# Antibody Fv design against an OmpA-like domain-containing protein

Target, an OmpA-like domain-containing protein from Romboutsia: MGKIINQSIASDSYIRIEGHTDSVPMKGYFYKSNWDLSVMRASNVAQILINQAGIKGDKVSATGYGEFRPKADNSTDKGKSLNRRVDILIMNSKFNEVENNKK

Starting Fv (heavy chain H: and light chain L:, each numbered sequentially): VH: EVQLVESGGGLVQPGGSLRLSCAASGFTSNSGWMHWVRQAPGKGLEWVASIDLDDGDTYYADSVKGRFTISADTSKNTAYLQMNSLRAEDTAVYYCARNSYFTGMYWGQGTLVTVSS VL: DIQMTQSPSSLSASVGDRVTITCRASQRTSLDDELAWYQQKPGKAPKLLIYSVSILQSGVPSRFSGSRSGTDFTLTISSLQPEDFATYYCQQRGSGGTSTFGQGTKVEIK

A model of the two together, with the target as the first chain:
């Protein structure tokens, strides 16, 4: 996975890592909300890509969406399982101009 | 320095009661959870009860429901475990544990409860 | 509800070896990202090593790491040291605020 992503980044692409949760309210010990959990899922994946797959940090962003971007029906156990995910997006340089120009 | 100190353990007869206390110090927040985890002699860890310090919600293992009550006094940074209708299988070292969000979990040194005739 | 199967129940290894301990959950849950690993030495309280699958507790040596693949969670010690001789437990969160410990893995030197 990291090697394939690293090959894509060599062409001016950027990686956006998007964390998600199901709709079950968070009763975590270490995270207080689904927002927190989704951000930390994305952050953990970003750190793995940078530290273990050699992807440059200035090519990576991590974002959490809490429970509010489901890809499947939260009313079913199967749907909830599909929503508990991290999406990795490889974005071309034109789409990434906003990300690149901030700060 | 973070510290958790359990007290109130001892020898009790079956059917008796004990109240355990866990005094926490060195935490910078009143948010998070407090927990009781027990370990019978020569056995593994068994989660007993937890309390969410933010809303007061409590949770219990099936083995202790109806007999044990966890509570907390956040003004004193202290959690309690009221143990009623004690049985021989409740014999264990009882650990207090506490986490703050984003900073992990800390444990006390434990207090021994022996339930024996 | 959630069943945790920890393996192996015991192992022997030499100083410097790579050690791997696995916990398997019977199913995914909304709280399974909060899996934690603890170390316990005889007569001592447990000590948190890793929380949230892969985040090291402050003061824990970097030779410890955690990872997951689906419902399989792994604790790795990259180069076993004499002080790592202990029993290790995973702790998984069930839905609705409960939790479950694995049955433990005793790591013996040699």

All structures and shifts in binding were computed, not measured.

## Round 1: L:Ser30→Arg/L:Leu31→Tyr

For the binder carrying L:Ser30→Arg/L:Leu31→Tyr, predicted association with the target was favored over the starting design. L:Ser30 had only grazed the target, whereas arginine rested against target Val24. L:Tyr31 kept leucine's contacts with target Met26 and Lys27 and also reached Gly28. Broader coverage of this loop may have helped, though neither change was tested alone. This variant became the current lead.

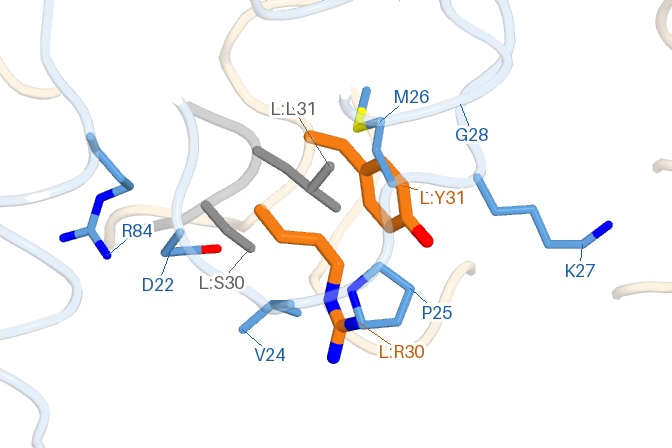
L:Ser30→Arg/L:Leu31→Tyr near target Val24, Met26, Lys27 and Gly28, with old side chains gray, new ones orange and target residues blue. Here and below, any dashes link polar atoms that lie close in one sampled model; only those that persist from model to model count as bonds in the text.

## Round 2: H:Asp52→Asn/H:Tyr59→Phe/L:Asp33→Ser/L:Glu34→Arg

With these four changes, the complex was predicted to be far less stable than with the current lead. No reliable binding arrangement emerged. In the lead, H:Asp52 and L:Asp33 formed salt bridges with target Lys27 and Arg41, respectively, and L:Glu34 hydrogen-bonded to the target backbone from Tyr29 to Tyr31. Neutralizing those bridges and replacing a hydrogen-bond acceptor with a bulky cation plausibly undermined the site.

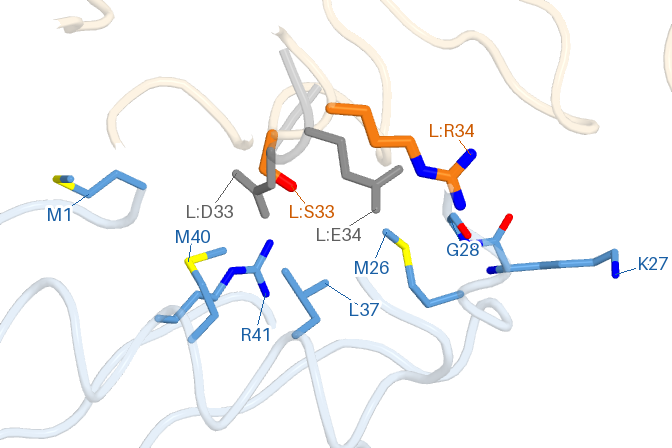
L:Glu34→Arg/L:Asp33→Ser, overlaid on the earlier design's pose, near target Met26, Gly28, Leu37 and Arg41.

## Round 3: H:Ser100→Thr/L:Arg30→Ser/L:Leu35→Phe/L:Arg93→Ile

The complex bearing these changes was modelled as tighter than that of the current lead. The restored L:Ser30 hydrogen-bonded to target Asp22 while still touching Val24. L:Ile93 gave up arginine's bond to the target Lys27 backbone but stayed against Tyr29, whose ring suits a nonpolar neighbor. L:Phe35 only brushed target Phe30, and H:Thr100 made no lasting contact. Elsewhere, L:Tyr31 gained a hydrogen bond to the target Pro25 backbone, and the L:Gly97 backbone gained one to target Tyr29. All four changes were carried forward.

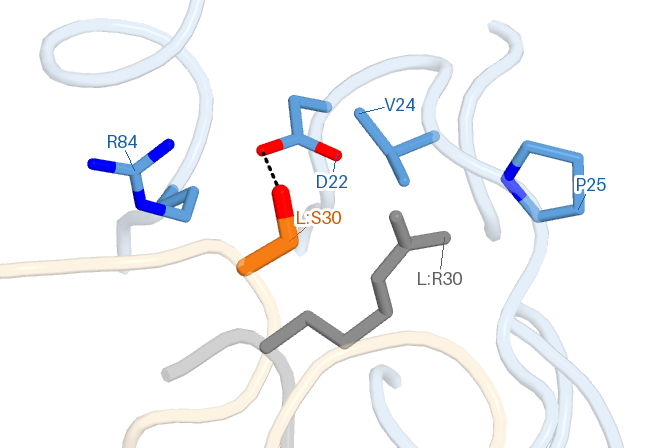
L:Arg30→Ser beside target Asp22, Val24, Pro25 and Arg84.

## Round 4: L:Thr29→Ser/L:Tyr31→Phe/L:Phe35→Leu/L:Ile93→Pro

For this variant, computed association was disfavored relative to the current lead. L:Phe31 preserved the ring packing but lost the hydrogen bonds to the backbone of target Pro25 and Lys27, suggesting a role for tyrosine's hydroxyl. L:Ser29 and L:Pro93 kept their predecessors' contacts, while L:Leu35 no longer reached target Phe30. H:Ser50 also lost its bond to target Tyr29.

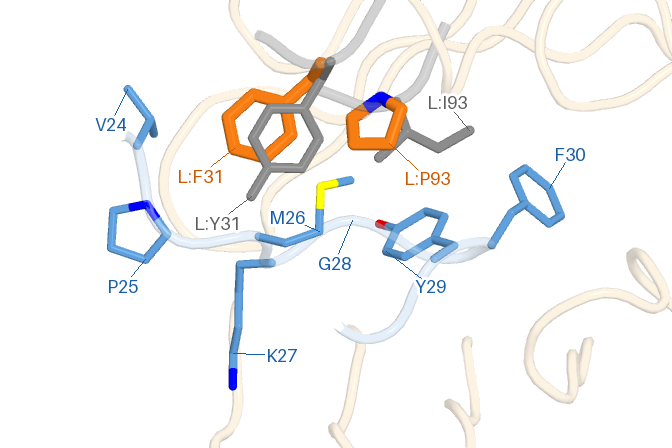
L:Tyr31→Phe/L:Ile93→Pro along the target stretch from Val24 to Phe30.

## Round 5: H:Ser50→Leu/H:Tyr59→Gln/H:Asn99→Leu/H:Tyr101→Leu

Once the binder acquired these changes, the complex was expected to be much less stable. The variant could not be placed with confidence. In the lead, H:Ser50 and H:Asn99 hydrogen-bonded to target Tyr29, H:Tyr59 lay against target Lys27, and H:Tyr101 covered target Tyr29 through Lys32. Leucine side chains offer neither hydrogen bonds nor a flat aromatic face, which may explain the loss.

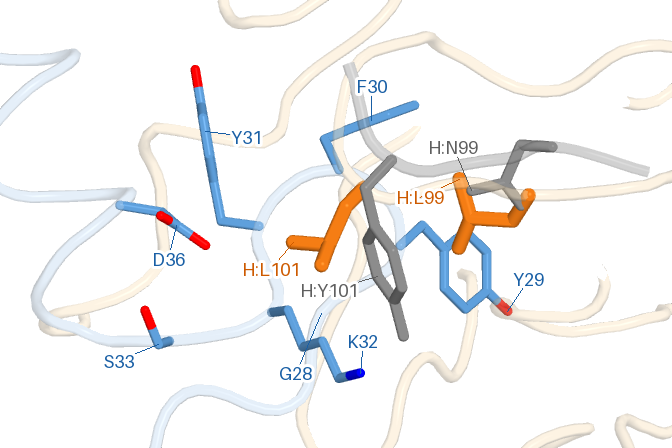
H:Tyr101→Leu/H:Asn99→Leu, overlaid on the earlier design's pose, near target Tyr29, Phe30, Tyr31 and Lys32.

## Round 6: H:Tyr101→Phe/L:Asp33→Phe/L:Ser99→Leu

The complex bearing these three changes was predicted to be far looser than with the current lead. Its geometry was too uncertain to assign contacts. The changes removed the H:Tyr101 hydroxyl, eliminated the charge that paired L:Asp33 with target Arg41, and enlarged L:Ser99 beside target Tyr29. Any of these could have contributed.

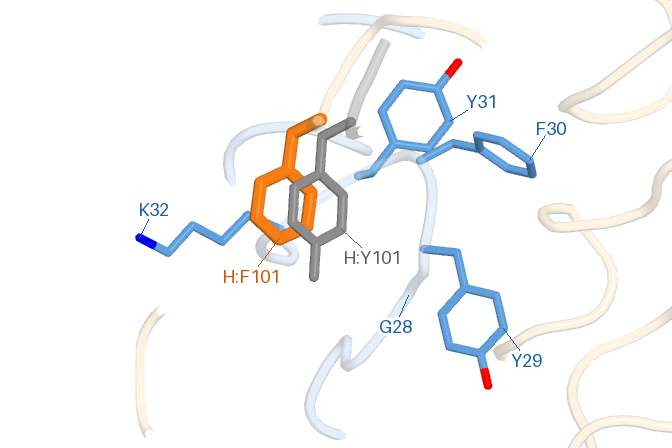
H:Tyr101→Phe with target Gly28 through Lys32.

## Round 7: H:Asp57→Gln/L:Ser30→Lys

For the binder carrying H:Asp57→Gln/L:Ser30→Lys, predicted association was strongly disfavored relative to the current lead. L:Lys30 made a salt bridge with target Asp22 and hydrogen-bonded to target Asn34 and the Val24 backbone. However, H:Gln57 lost the salt bridge to target Lys27, and L:Tyr31 lost its bond to target Pro25. Those losses, or placing a cation against target Arg84, may have outweighed the new contacts.

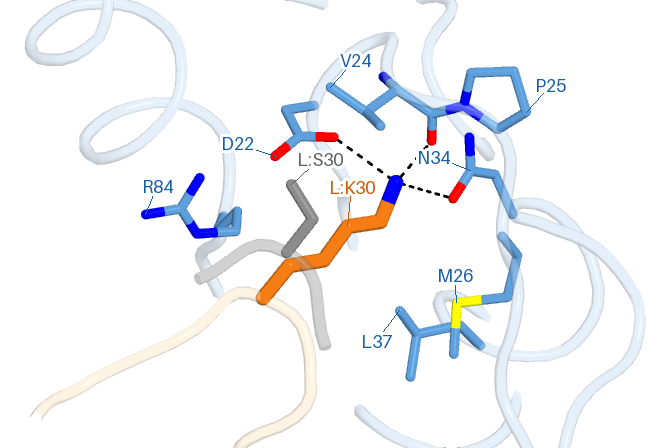
L:Ser30→Lys among target Asp22, Val24, Asn34 and Arg84.

## Round 8: H:Phe102→Tyr/L:Tyr31→His

With H:Phe102→Tyr/L:Tyr31→His, the modelled complex was about as stable as before. H:Tyr102 added hydrogen bonds to target Asp36 and the Phe30 backbone but left Met40. L:His31 traded bonds to target Pro25 and Lys27 for bonds to Val24 and Asn34. Gains and losses may have cancelled, and the current lead was retained.

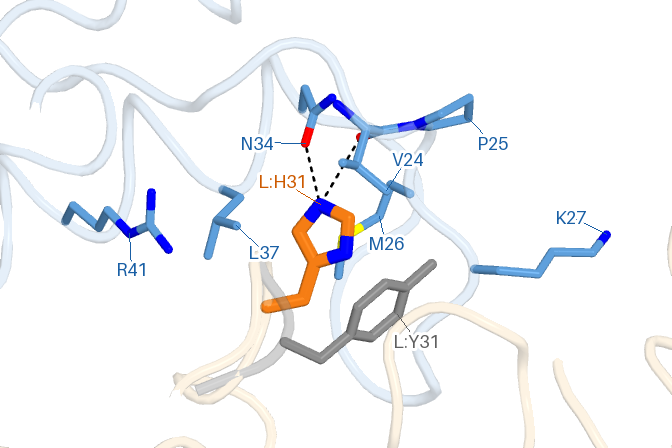
L:Tyr31→His near target Val24, Met26, Asn34 and Leu37.

## Round 9: L:Asp33→Val/L:Ile93→Leu

The complex bearing L:Asp33→Val/L:Ile93→Leu was computed to be much looser than that of the current lead. L:Val33 touched target Tyr31 and Leu37 but could not pair with Arg41, while L:Leu93 stayed against target Tyr29. Some packing on target Lys27, Phe30 and Met40 disappeared elsewhere. Depriving target Arg41 of its countercharge seemed the likeliest cause.

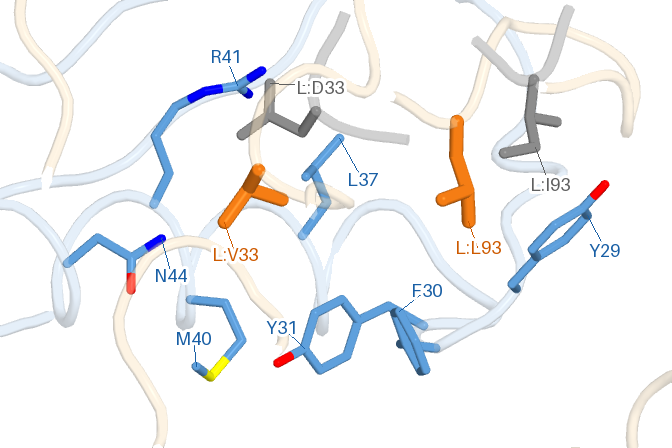
L:Asp33→Val/L:Ile93→Leu with target Tyr29, Tyr31, Leu37 and Arg41.

## Round 10: H:Phe102→Gly/L:Thr29→Ser/L:Ile93→Leu/L:Thr98→Gly

For the binder carrying this set, predicted association was on par with the current lead, which stayed in place. H:Gly102 gave up packing on target Tyr31, Asp36 and Met40, suggesting that the phenyl ring was dispensable. L:Ser29 lost a backbone bond to target Arg84, and L:Gly98 lost a glancing contact with target Tyr29. L:Leu93 lay against target Gly28 and Tyr29, and its tolerance here pointed further toward L:Val33 as the liability in round 9.

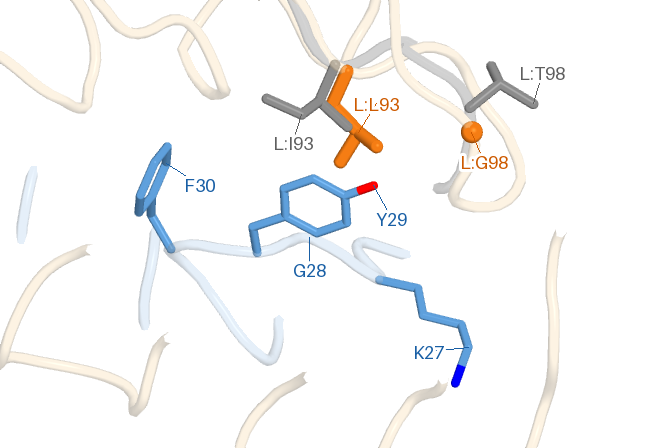
L:Ile93→Leu/L:Thr98→Gly beside target Lys27 through Phe30.

## Round 11: H:Tyr101→Asp/L:Ser30→Pro

After H:Tyr101→Asp/L:Ser30→Pro, the complex was expected to be far less stable. Where tyrosine had spanned target Tyr29 through Lys32, the short, charged H:Asp101 merely skimmed Phe30 and Lys32. L:Pro30 lost serine's bond to target Asp22 and its packing on Val24. New heavy-chain contacts with target Lys32, including a salt bridge from H:Asp52, apparently did not compensate.

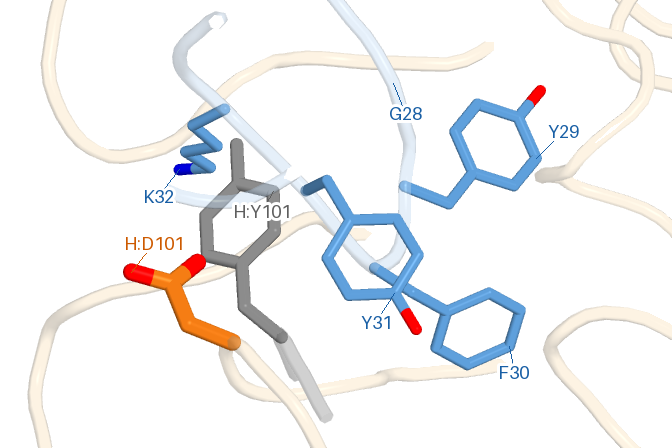
H:Tyr101→Asp near target Tyr29, Phe30, Tyr31 and Lys32.

## Round 12: H:Ser31→Ala/H:Phe102→Thr/L:Tyr31→Met/L:Ser99→Arg

The complex with these changes was modelled as far looser than with the current lead. L:Met31 retained only the contact with target Met26, losing tyrosine's hydrogen bonds and broader packing. Neither H:Ala31 nor H:Thr102 engaged the target steadily. L:Arg99 added a bond to the target Lys27 backbone, but H:Ser50 lost its bond to target Tyr29. A poorer fit around this loop may have been responsible.

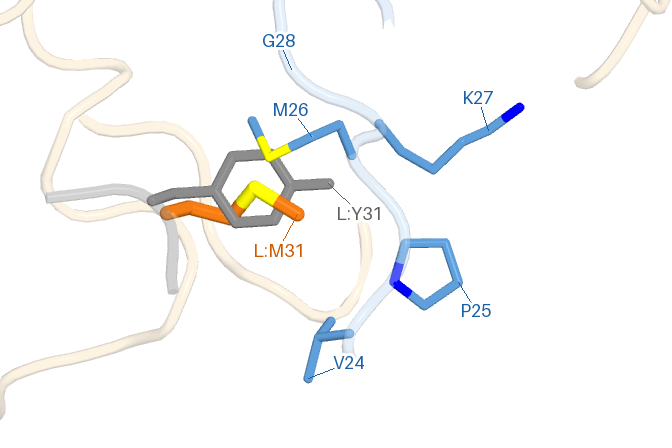
L:Tyr31→Met alongside target Val24 through Gly28.

## Round 13: H:Asp52→His/H:Phe102→Leu/L:Ile93→Val

For the binder carrying these three changes, computed association was favored over the current lead, and all were carried forward. H:His52 stayed against target Lys27 without the salt bridge, while H:Tyr59 switched from packing on that lysine to hydrogen-bonding with it. H:Leu102 had no persistent contact, and L:Val93 still touched target Tyr29. Contacts were mostly lost, so they did not readily explain the gain.

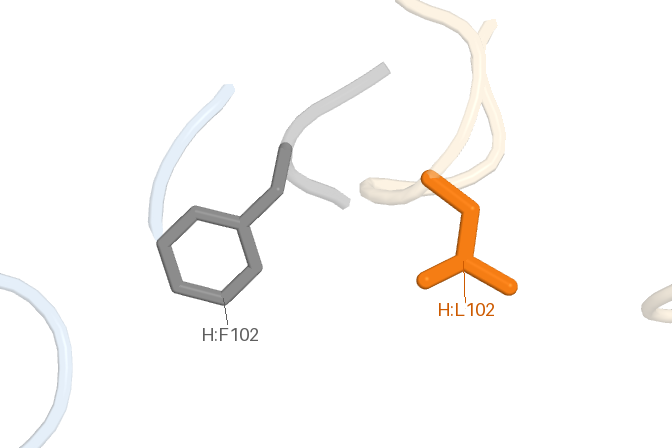
H:Phe102→Leu, with the old binder overlaid on the new pose and no target residue near enough to draw.

## Round 14: H:Tyr59→Gln/L:Asp33→Glu

With H:Tyr59→Gln/L:Asp33→Glu, the complex was predicted to be less stable than that of the current lead. L:Glu33 preserved the salt bridge to target Arg41 and the contact with Leu37. H:Gln59 lost tyrosine's hydrogen bond to target Lys27, and L:Tyr31 also released that residue. The reduced hold on the lysine may have outweighed bonds gained elsewhere to target Arg41 and Tyr29.

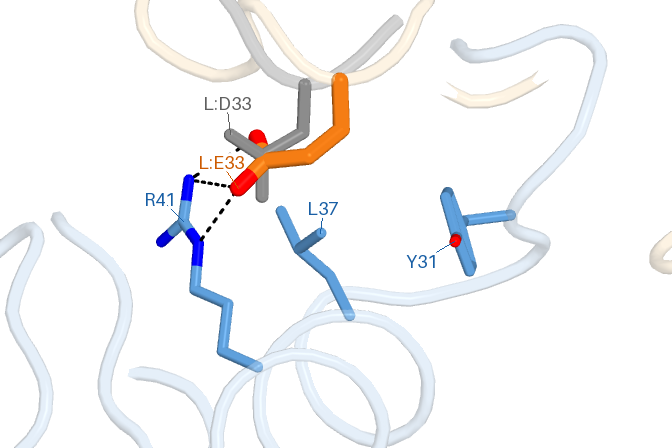
L:Asp33→Glu beside target Tyr31, Leu37 and Arg41.

## Round 15: L:Ser30→Arg/L:Asp33→Glu

The complex bearing L:Ser30→Arg/L:Asp33→Glu was expected to be looser than with the current lead. L:Arg30 formed a salt bridge with target Asp22 but sat near the like charge of Arg84. L:Glu33 again paired with target Arg41, and L:Tyr31 again lost target Lys27. The recurrence suggested that the longer acid displaced its own loop, although it was never tested alone.

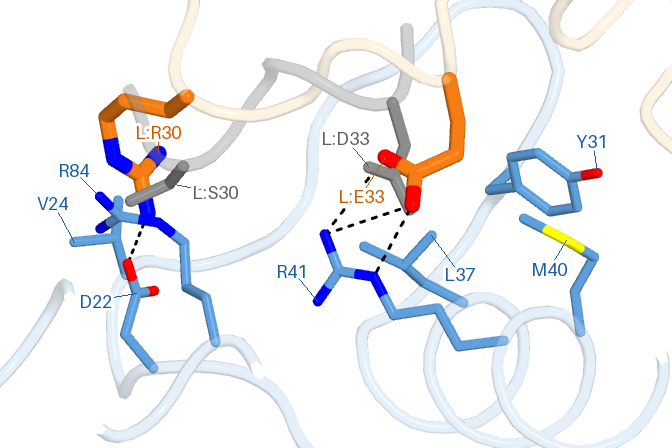
L:Ser30→Arg/L:Asp33→Glu among target Asp22, Val24, Leu37, Arg41 and Arg84.

## Final design

The round 13 design was the best overall, with a confidently modelled interface and much stronger predicted binding than the start. It carried H:Asp52→His/H:Ser100→Thr/H:Phe102→Leu/L:Leu31→Tyr/L:Leu35→Phe/L:Arg93→Val.

Final sequence: VH: EVQLVESGGGLVQPGGSLRLSCAASGFTSNSGWMHWVRQAPGKGLEWVASIHLDDGDTYYADSVKGRFTISADTSKNTAYLQMNSLRAEDTAVYYCARNTYLTGMYWGQGTLVTVSS VL: DIQMTQSPSSLSASVGDRVTITCRASQRTSYDDEFAWYQQKPGKAPKLLIYSVSILQSGVPSRFSGSRSGTDFTLTISSLQPEDFATYYCQQVGSGGTSTFGQGTKVEIK

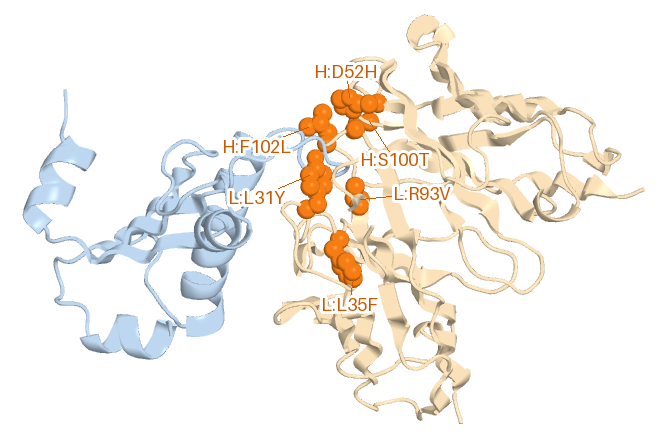
The whole final complex, with the target pale blue, the binder pale orange and side chains differing from the start as orange spheres.

## What this target wants from a binder

The predictions favored enclosing the target loop from Met26 to Lys32. Aromatic side chains at H:Trp33, H:Tyr101 and L:Tyr31 covered it, while L:Glu34 and H:Asn99 hydrogen-bonded to its backbone. Target Lys27 was met by the acids H:Asp55 and H:Asp57 and by H:Tyr59. Target Tyr29 had a small polar partner in H:Ser50 and a compact nonpolar one in L:Val93. Beyond that stretch, the preferred partners were a short acid, L:Asp33, for target Arg41 and a small neutral donor, L:Ser30, for target Asp22. The ring of H:Phe102 and the charge of H:Asp52 appeared dispensable.

Because changes always came in groups, these preferences remained inferences. The predictions argued against replacing L:Asp33 or H:Tyr101, removing the acids at H:Asp57 or L:Glu34, and swapping L:Tyr31 for a nonpolar side chain. Variants that gained a salt bridge to target Asp22 while giving up contacts with Lys27 were also disfavored.